# Nanobody mutations at the interface with a bacterial stress responsive A/B barrel domain protein

The starting design was a 121-residue nanobody (VHH) directed at a bacterial stress responsive A/B barrel domain protein. All structures and binding outcomes described here were predicted computationally, and none was measured experimentally.

Target sequence: MVNHIVLLKVRANVRPEVVEGLFGELEALRDKIPGITSFTGGPYSGPEGINKGFTHGFIMRFSDAGARDVYMDHPEHEVVKVRLREVLEAGPESLVAFDFEG

Starting nanobody sequence: QVQLVESGGGSVQAGGSLRLSCAASGVLSRVKYMGWFRQAPGKQREFVAAIMRKTGEIYYADSVKGRFTITRDNAKNTMYLQMDSLKPEDTAVYYCNAVAKSASWFNINYWGQGTQVTVSS

This is the structural model for those sequences.
Amino acid sequence: MVNHIVLLKVRANVRPEVVEGLFGELEALRDKIPGITSFTGGPYSGPEGINKGFTHGFIMRFSDAGARDVYMDHPEHEVVKVRLREVLEAGPESLVAFDFEG
Amino acid sequence: QVQLVESGGGSVQAGGSLRLSCAASGVLSRVKYMGWFRQAPGKQREFVAAIMRKTGEIYYADSVKGRFTITRDNAKNTMYLQMDSLKPEDTAVYYCNAVAKSASWFNINYWGQGTQVTVSS
Repeated sequence: MVNHIVLLKVRANVRPEVVEGLFGELEALRDKIPGITSFTGGPYSGPEGINKGFTHGFIMRFSDAGARDVYMDHPEHEVVKVRLREVLEAGPESLVAFDFEG
Repeated sequence: QVQLVESGGGSVQAGGSLRLSCAASGVLSRVKYMGWFRQAPGKQREFVAAIMRKTGEIYYADSVKGRFTITRDNAKNTMYLQMDSLKPEDTAVYYCNAVAKSASWFNINYWGQGTQVTVSS
């Protein structure tokens, strides 16, 4: 199993339902791309306040690293990535990806 | 830079066929895949089909599977979309798209100008 964790700095002027819709599109990729085993995501809700400016996150899980690599290059995923980029703060610091097995 | 020029759009009655072409030029070495999108009035641009540059693997949207066929001519850097059994709901502007690697999690998207396809009932 591969865990693909993505943290996002969404611009403050973006309405919550826009991000909810994008996460719904990411979840729907389970029906289009083989090897996605689960999806969960949402806004930061931690009590510690140490989110480092990241406002949202999601976890996508894959059967193996090969399935994750297919997802990363898949055209249906690219559709969602383009729209996701439009809601993030500018610059490379607006997205962190962290992958691990388990 | 990548430049994309579409052609082949037009009007046809339901059940008919059209063939779209997309000629690509410029720096293609970083292009991961090429594909087709379409946009009907008042709707978001939606994925239609794509072909991976290196492997030739092909993807179709569910709404067009079995009716549309994507092919390519590598010698001409040209991609084609054969559209058969056309329905009124296929009416849209069709865009050629190329997706190229970048140094980030996000890719670079190149778009053609679009070609109109109109399917009357």

Residues are numbered sequentially along each chain, without an antibody numbering scheme. The nanobody sat against a mostly helical stretch of the target. Its CDR1 residue Lys32 formed a salt bridge with target Asp73, while Tyr33, Phe47, Ala50 and Tyr59 surrounded target Pro75, and framework Phe37 met target Val79. In CDR3, Asn107 and Asn109 hydrogen-bonded to target Glu78, with Val99 alongside. Trp105 and Phe106 covered a patch that included target Lys81 and Leu95.

Each mutant was built on, and compared with, the parent sequence, meaning the best design up to that point. All mutations were in the nanobody.

## 1. K32R+Y33V+A50L+N109R

K32R+Y33V+A50L+N109R greatly weakened predicted binding, and the mutant could not be placed reliably on the target. The mutations altered the salt bridge to target Asp73, the packing around Pro75 and a hydrogen bond to Glu78. Arginine can pair with acidic residues, but any such benefit may have been outweighed by removing the Tyr33 ring or crowding position 50.

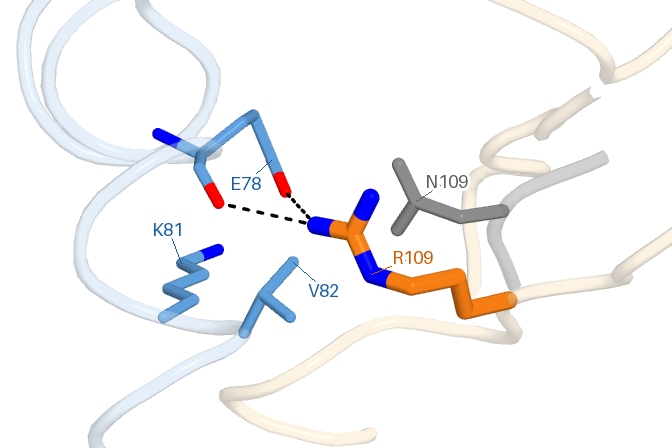
N109R near target Glu78, Lys81 and Val82, with the old side chain in gray, the new one in orange and target residues in blue. Each close-up shows one of several predicted models, with close polar atoms joined by dashes; only those that persist from model to model count as bonds in the text.

## 2. Y33L+F106A+N109R

In the Y33L+F106A+N109R mutant, predicted recognition of the target was far poorer than in the parent sequence, and no dependable binding mode emerged. Tyr33 had lain against target Pro75 and Glu78, and Phe106 against Lys81, Arg85, Leu88 and Leu95. Losing both rings probably removed much buried surface, although the replacement of Asn109 may also have contributed.

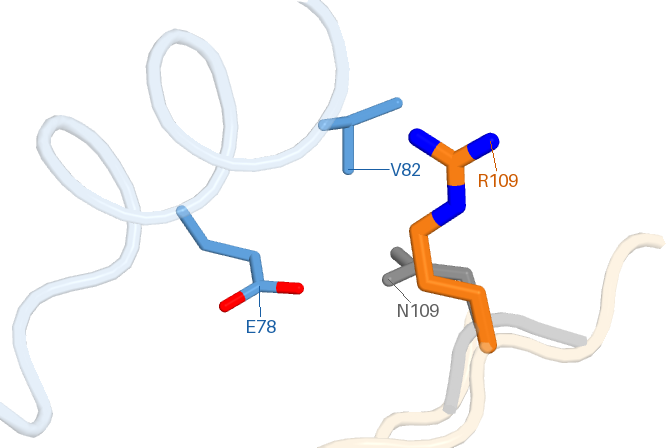
N109R beside target Glu78 and Val82, with the mutant laid onto the earlier design's pose.

## 3. M52F+N107T+N109Y

Following M52F+N107T+N109Y, the modelled complex showed severely impaired binding and an uncertain orientation. Met52 in CDR2 had only grazed target Asp73, whereas both asparagines had hydrogen-bonded to Glu78. Threonine and tyrosine can also donate hydrogen bonds, but their different reach may have disturbed that arrangement.

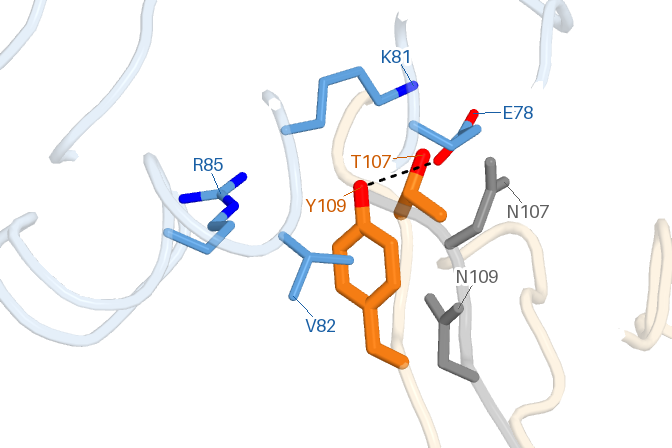
N109Y and N107T with target Glu78, Lys81, Val82 and Arg85.

## 4. F106T

As a result of F106T, predicted affinity decreased. Thr106 hydrogen-bonded to target Arg85 and stayed against it, but gave up the contacts that phenylalanine had made with Lys81, Leu88 and Leu95. Neighboring Trp105 also lost touch with target Met72, His77 and Leu84. The new polar bond apparently could not replace a ring covering leucines and the aliphatic stems of basic side chains.

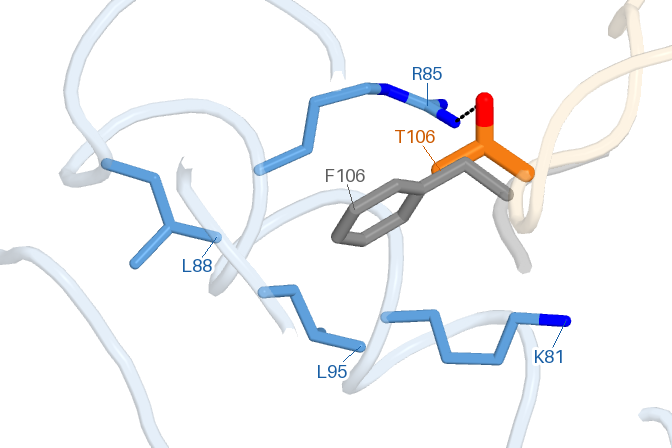
F106T with target Lys81, Arg85, Leu88 and Leu95.

## 5. F106W

F106W gave a likely better binder than the parent sequence, according to the prediction, and was carried forward. Trp106 met the same target residues as phenylalanine, Lys81, Arg85, Leu88 and Leu95, and its larger ring plausibly covered them more fully. Trp105 again lost its contacts with target Met72, His77 and Leu84, suggesting that these mattered less than the packing at position 106.

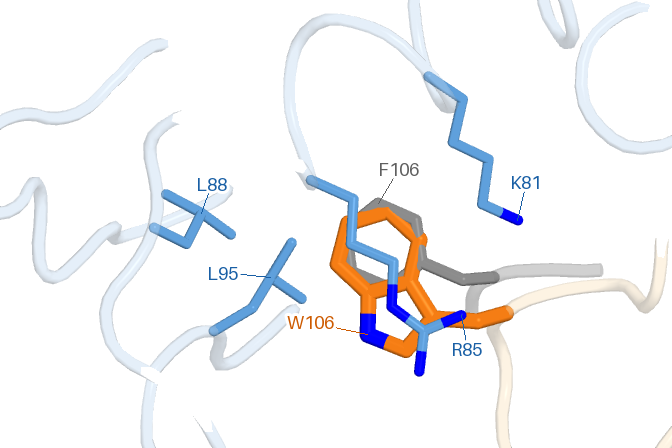
F106W with target Lys81, Arg85, Leu88 and Leu95.

## 6. N109S

Introduced into the parent sequence, N109S produced a loss in predicted binding. Asn109 had hydrogen-bonded to target Glu78, which serine scarcely reached, probably because its side chain is shorter. Nanobody Met52, which rested against target Pro75 in this parent, also lost that contact.

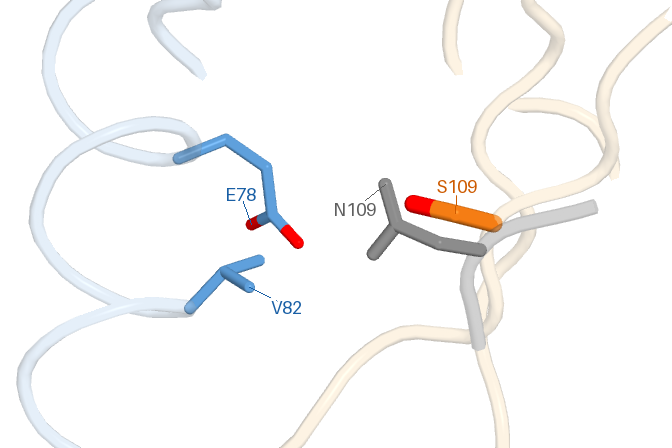
N109S with target Glu78 and Val82.

## 7. N109Y

N109Y sharply weakened predicted binding. Tyr109 nevertheless kept the hydrogen bond to target Glu78 and added packing against Glu78 and Val82. The contacts did not explain the result, although the long ring may have been difficult to accommodate.

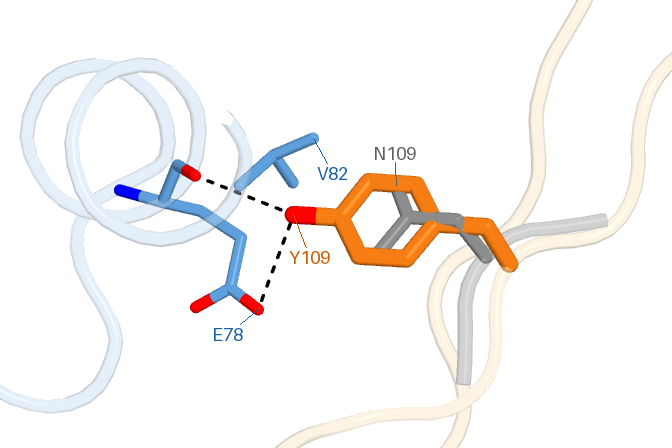
N109Y with target Glu78 and Val82.

## 8. Y33V+W105T+W106Q+N109L

In the Y33V+W105T+W106Q+N109L mutant, computed recognition was much poorer than in the parent sequence, with no trustworthy placement on the target. Smaller side chains replaced the ring beside target Pro75 and both tryptophans over Lys81 and Leu95. Leu109 also lacked a side-chain donor for target Glu78. Any of these changes could have contributed.

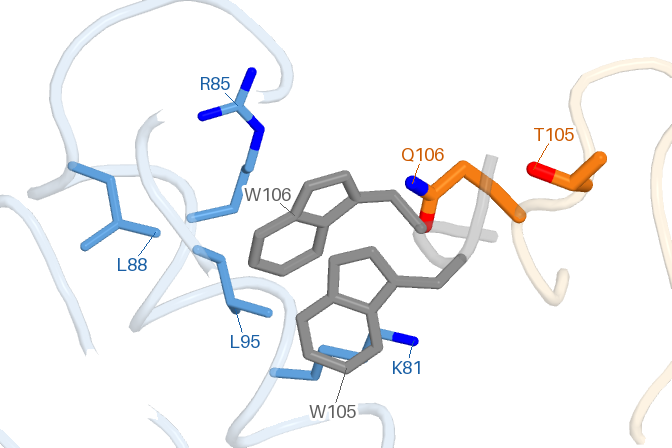
W106Q and W105T with target Lys81, Arg85, Leu88 and Leu95.

## 9. R53K+S104T+N109H

Following R53K+S104T+N109H, the complex showed improved predicted binding, and this mutant became the parent sequence. Positions 53 in CDR2 and 104 in CDR3 made no persistent target contact before or after mutation. His109 kept the hydrogen bond to target Glu78 and added packing against Glu78 and Val82. Nanobody Lys32 lost its packing against target Asp73 but retained the salt bridge.

Histidine was the most plausible source of the gain, but it was not tested alone. Tyrosine had made the same contacts and fared badly, so any advantage may have come from the more compact ring.

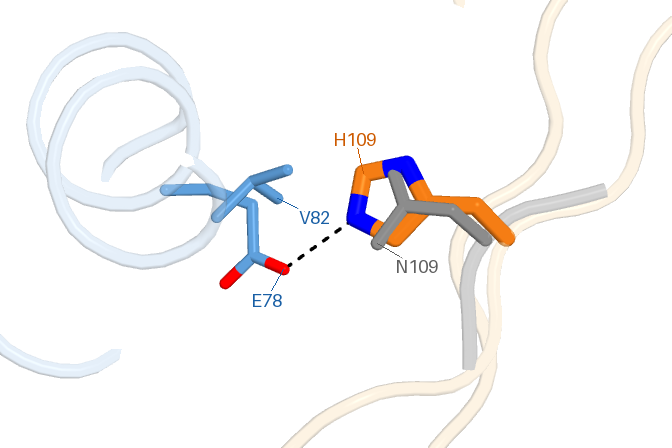
N109H with target Glu78 and Val82.

## 10. Y33K+A50L+Y59F+N107P

As a result of Y33K+A50L+Y59F+N107P, expected affinity fell steeply, and the binding mode became uncertain. Positions 33, 50 and 59 had all bordered target Pro75, and the mutations introduced charge, added bulk and removed a hydroxyl there, respectively. Proline at 107 could not donate the hydrogen bond to target Glu78 and may have distorted CDR3.

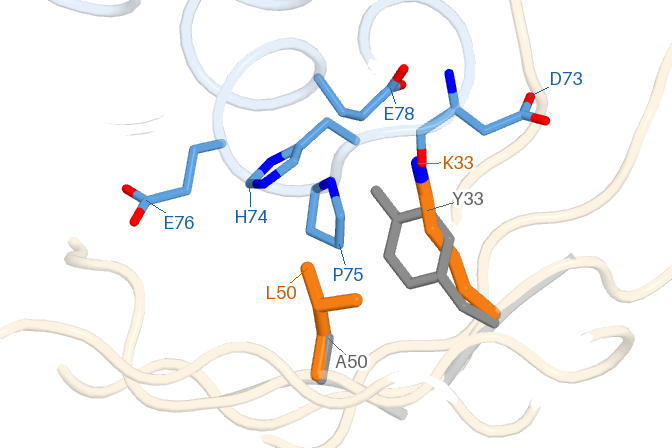
Y33K and A50L near target Asp73, His74, Pro75, Glu76 and Glu78, with the mutant laid onto the earlier design's pose.

## 11. M52L+V99I+W105L

M52L+V99I+W105L was predicted to give a far poorer binder than the parent sequence. Leu105 preserved the backbone hydrogen bond to target Lys81 and the contacts with Lys81 and Leu95, while Ile99 remained against Glu78. However, Leu52 left target Pro75 and only brushed Asp73, and nanobody Tyr33 lost its contact with target Glu78. Looser packing here or the smaller side chain at 105 could have been responsible.

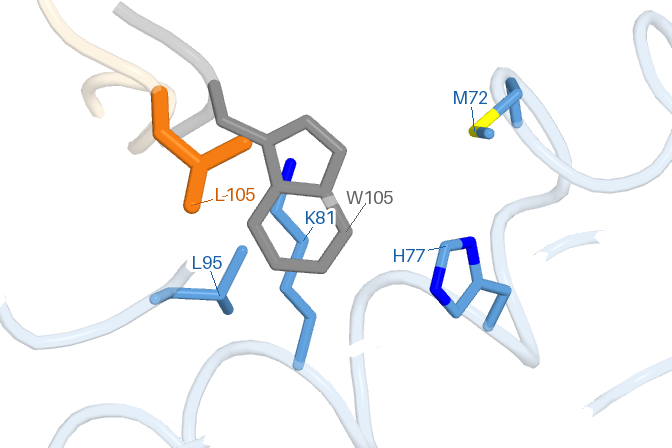
W105L with target Met72, His77, Lys81 and Leu95.

## 12. S29D

Introduced into the parent sequence, S29D produced essentially no change in predicted binding and was not retained. Neither serine nor aspartate at this CDR1 position made lasting contact with the target, so the added charge presumably had little to act on.

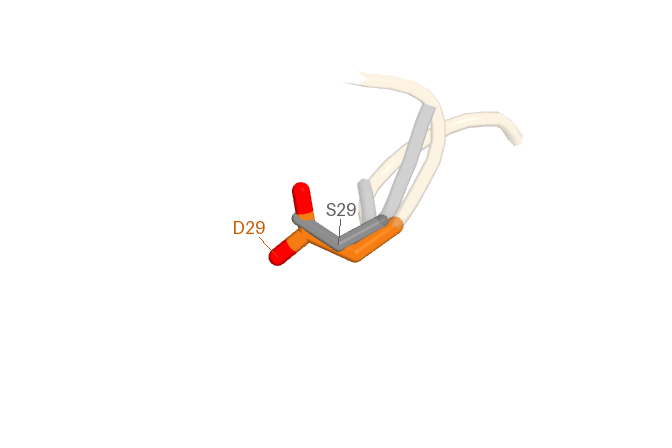
S29D, with no target residue close enough to be drawn.

## 13. A103D

A103D had no appreciable effect on predicted binding, and the parent sequence was kept. Although position 103 lay in CDR3, neither alanine nor aspartate engaged the target consistently, which probably explains why a charge was tolerated.

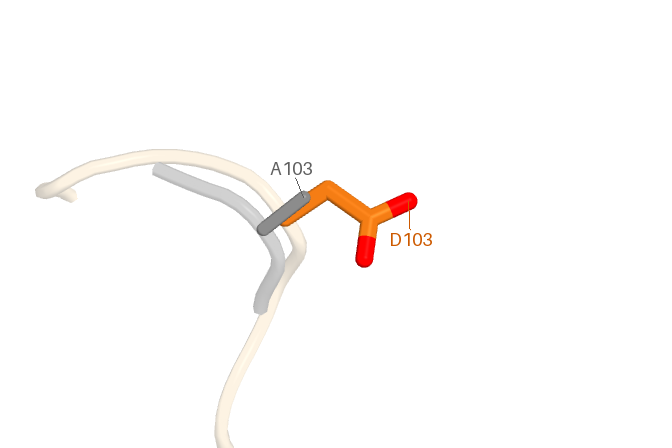
A103D, with no target residue near enough to be shown.

## 14. K32L+Y59F+N107S

In the K32L+Y59F+N107S mutant, modelled recognition was far poorer than in the parent sequence. Leu32 touched target Asp73 but could not form the salt bridge. Phe59 kept the contacts with target His74 and Pro75, and Ser107 kept the hydrogen bond to Glu78 but lost the accompanying packing.

The interface also shifted. Nanobody Lys101 paired with target Asp73, and Trp105 gained a hydrogen bond to target His4 and a contact with Met72. Framework Phe47 meanwhile lost target Pro75 and Glu76. The new interactions apparently did not compensate for those lost.

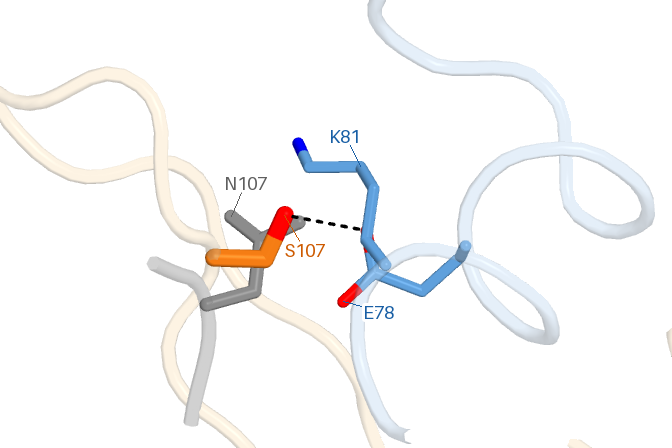
N107S with target Glu78 and Lys81.

## 15. A50G+M52F+V99I

Following A50G+M52F+V99I, predicted binding was greatly impaired, and no reliable arrangement of the complex was found. Ala50 and Met52 had rested against target Pro75, and Val99 against Glu78. Removing a methyl group at 50 while enlarging the other side chains may have spoiled a close fit, but the individual effects were unresolved.

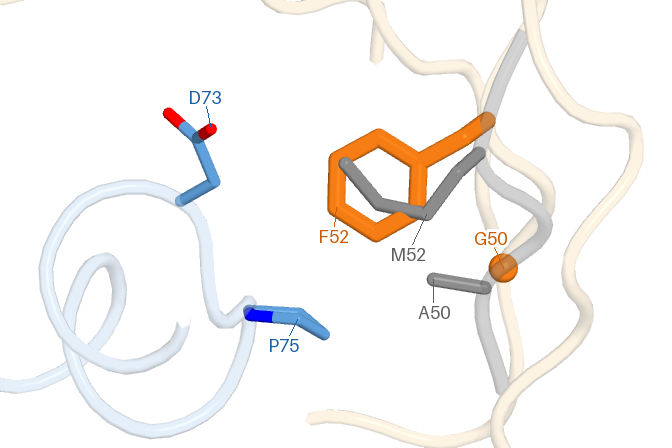
M52F and A50G with target Asp73 and Pro75.

## 16. K101A

After K101A, predicted affinity held about level, and the mutation was not adopted at this step. Neither Lys101 in the parent's CDR3 nor its alanine replacement had a stable target contact. The positive charge therefore seemed dispensable.

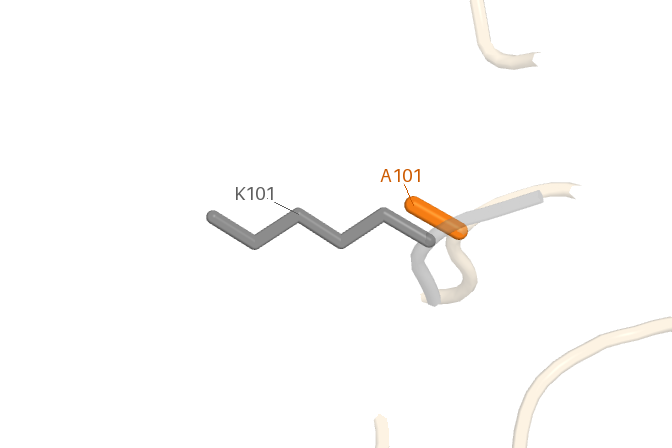
K101A, with no target residue within drawing range.

## 17. Y33R

Y33R gave a likely much poorer binder than the parent sequence in the prediction. Arg33 still touched target Pro75 but lost the contact with Glu78, despite their opposite charges. Nanobody Val99 also lost target Glu78, Met52 moved from Pro75 to Asp73, and Lys32 regained packing against Asp73. This single mutation suggested that the tyrosine ring organized the surrounding packing in a way that a flexible, charged chain could not.

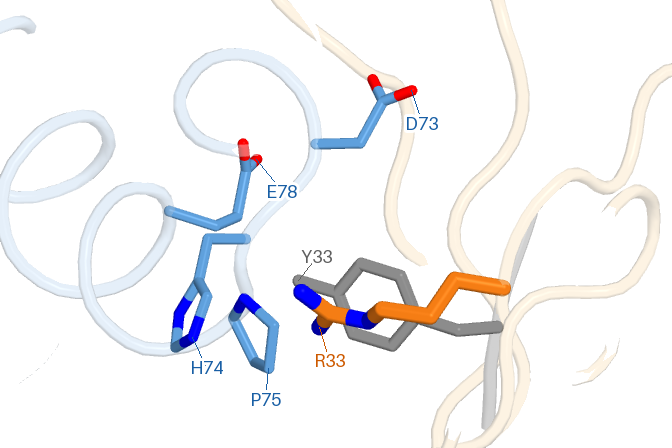
Y33R with target Asp73, His74, Pro75 and Glu78.

## 18. M52Y+W105T+N107H

Introduced into the parent sequence, M52Y+W105T+N107H produced a large loss in predicted binding and left the nanobody's position unresolved. Rings replaced Met52 beside target Pro75 and Asn107 at Glu78, while threonine offered little surface to cover Lys81 and Leu95. Crowding and lost packing were both plausible causes.

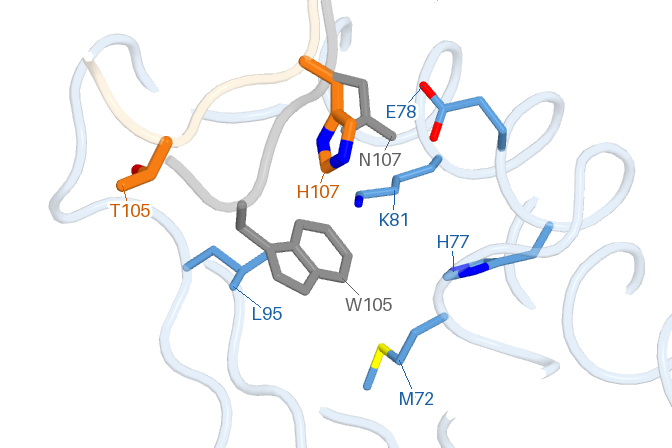
N107H and W105T near target Met72, His77, Glu78, Lys81 and Leu95, with the mutant laid onto the earlier design's pose.

## 19. I58T+K101A+A103D+W105Y

I58T+K101A+A103D+W105Y improved predicted binding, and all four mutations were retained. Position 58 in CDR2 and positions 101 and 103 made no sustained target contact before or after. Tyr105 kept the backbone hydrogen bond to target Lys81 and the packing against Lys81 and Leu95, so the contacts did not account for the gain. K101A and A103D had each been about neutral alone, leaving W105Y, I58T or a combined effect as possible explanations.

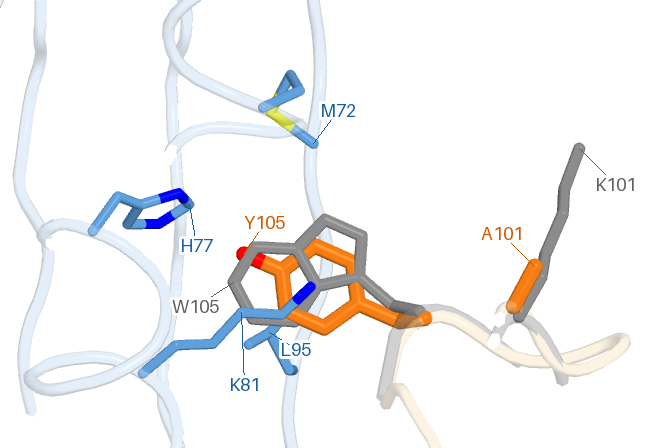
W105Y and K101A with target Met72, His77, Lys81 and Leu95.

## Final design and target preferences

The best design overall carried R53K+I58T+K101A+A103D+S104T+W105Y+F106W+N109H. It was predicted to bind far better than the starting nanobody, with a confidently modelled interface.

Final nanobody sequence: QVQLVESGGGSVQAGGSLRLSCAASGVLSRVKYMGWFRQAPGKQREFVAAIMKKTGETYYADSVKGRFTITRDNAKNTMYLQMDSLKPEDTAVYYCNAVAASDTYWNIHYWGQGTQVTVSS

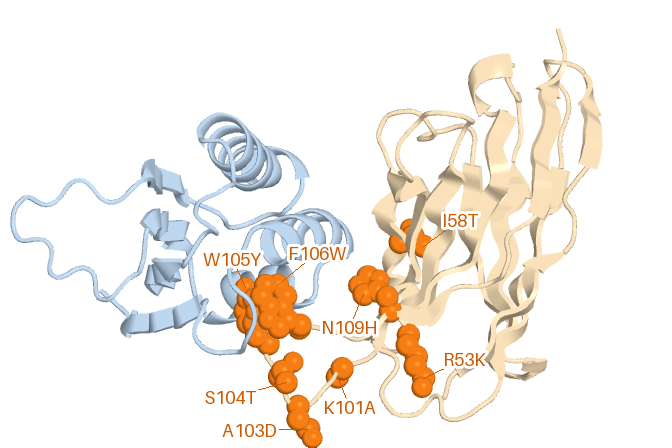
The whole final complex, with the target in pale blue, the nanobody in pale orange and side chains that differ from the start as orange spheres.

The predictions favored a large aromatic residue at nanobody position 106, covering target Lys81, Arg85, Leu88 and Leu95. Tryptophan outperformed phenylalanine there, and threonine fell short of it. The best designs also kept an aromatic residue at 105, with its backbone bonded to target Lys81. At target Glu78, they used Asn107 and a medium-sized hydrogen-bond donor at 109, either asparagine or histidine.

Around target Pro75, the predictions favored retaining Tyr33, together with Phe47, Ala50, Met52 and Tyr59, and keeping Lys32 paired with target Asp73. Of these nanobody residues, only Tyr33 was mutated alone, so the evidence for the others was weaker. Positions 29, 101 and 103 tolerated changes in charge.

The changes most clearly disfavored were arginine at 33, threonine at 106, and serine or tyrosine at 109. Every mutant that altered several contacting residues at once was also predicted to bind far worse. Overall, the predictions favored aromatic coverage and well-fitted hydrogen-bond donors, and an added contact or a complementary charge did not by itself ensure a gain.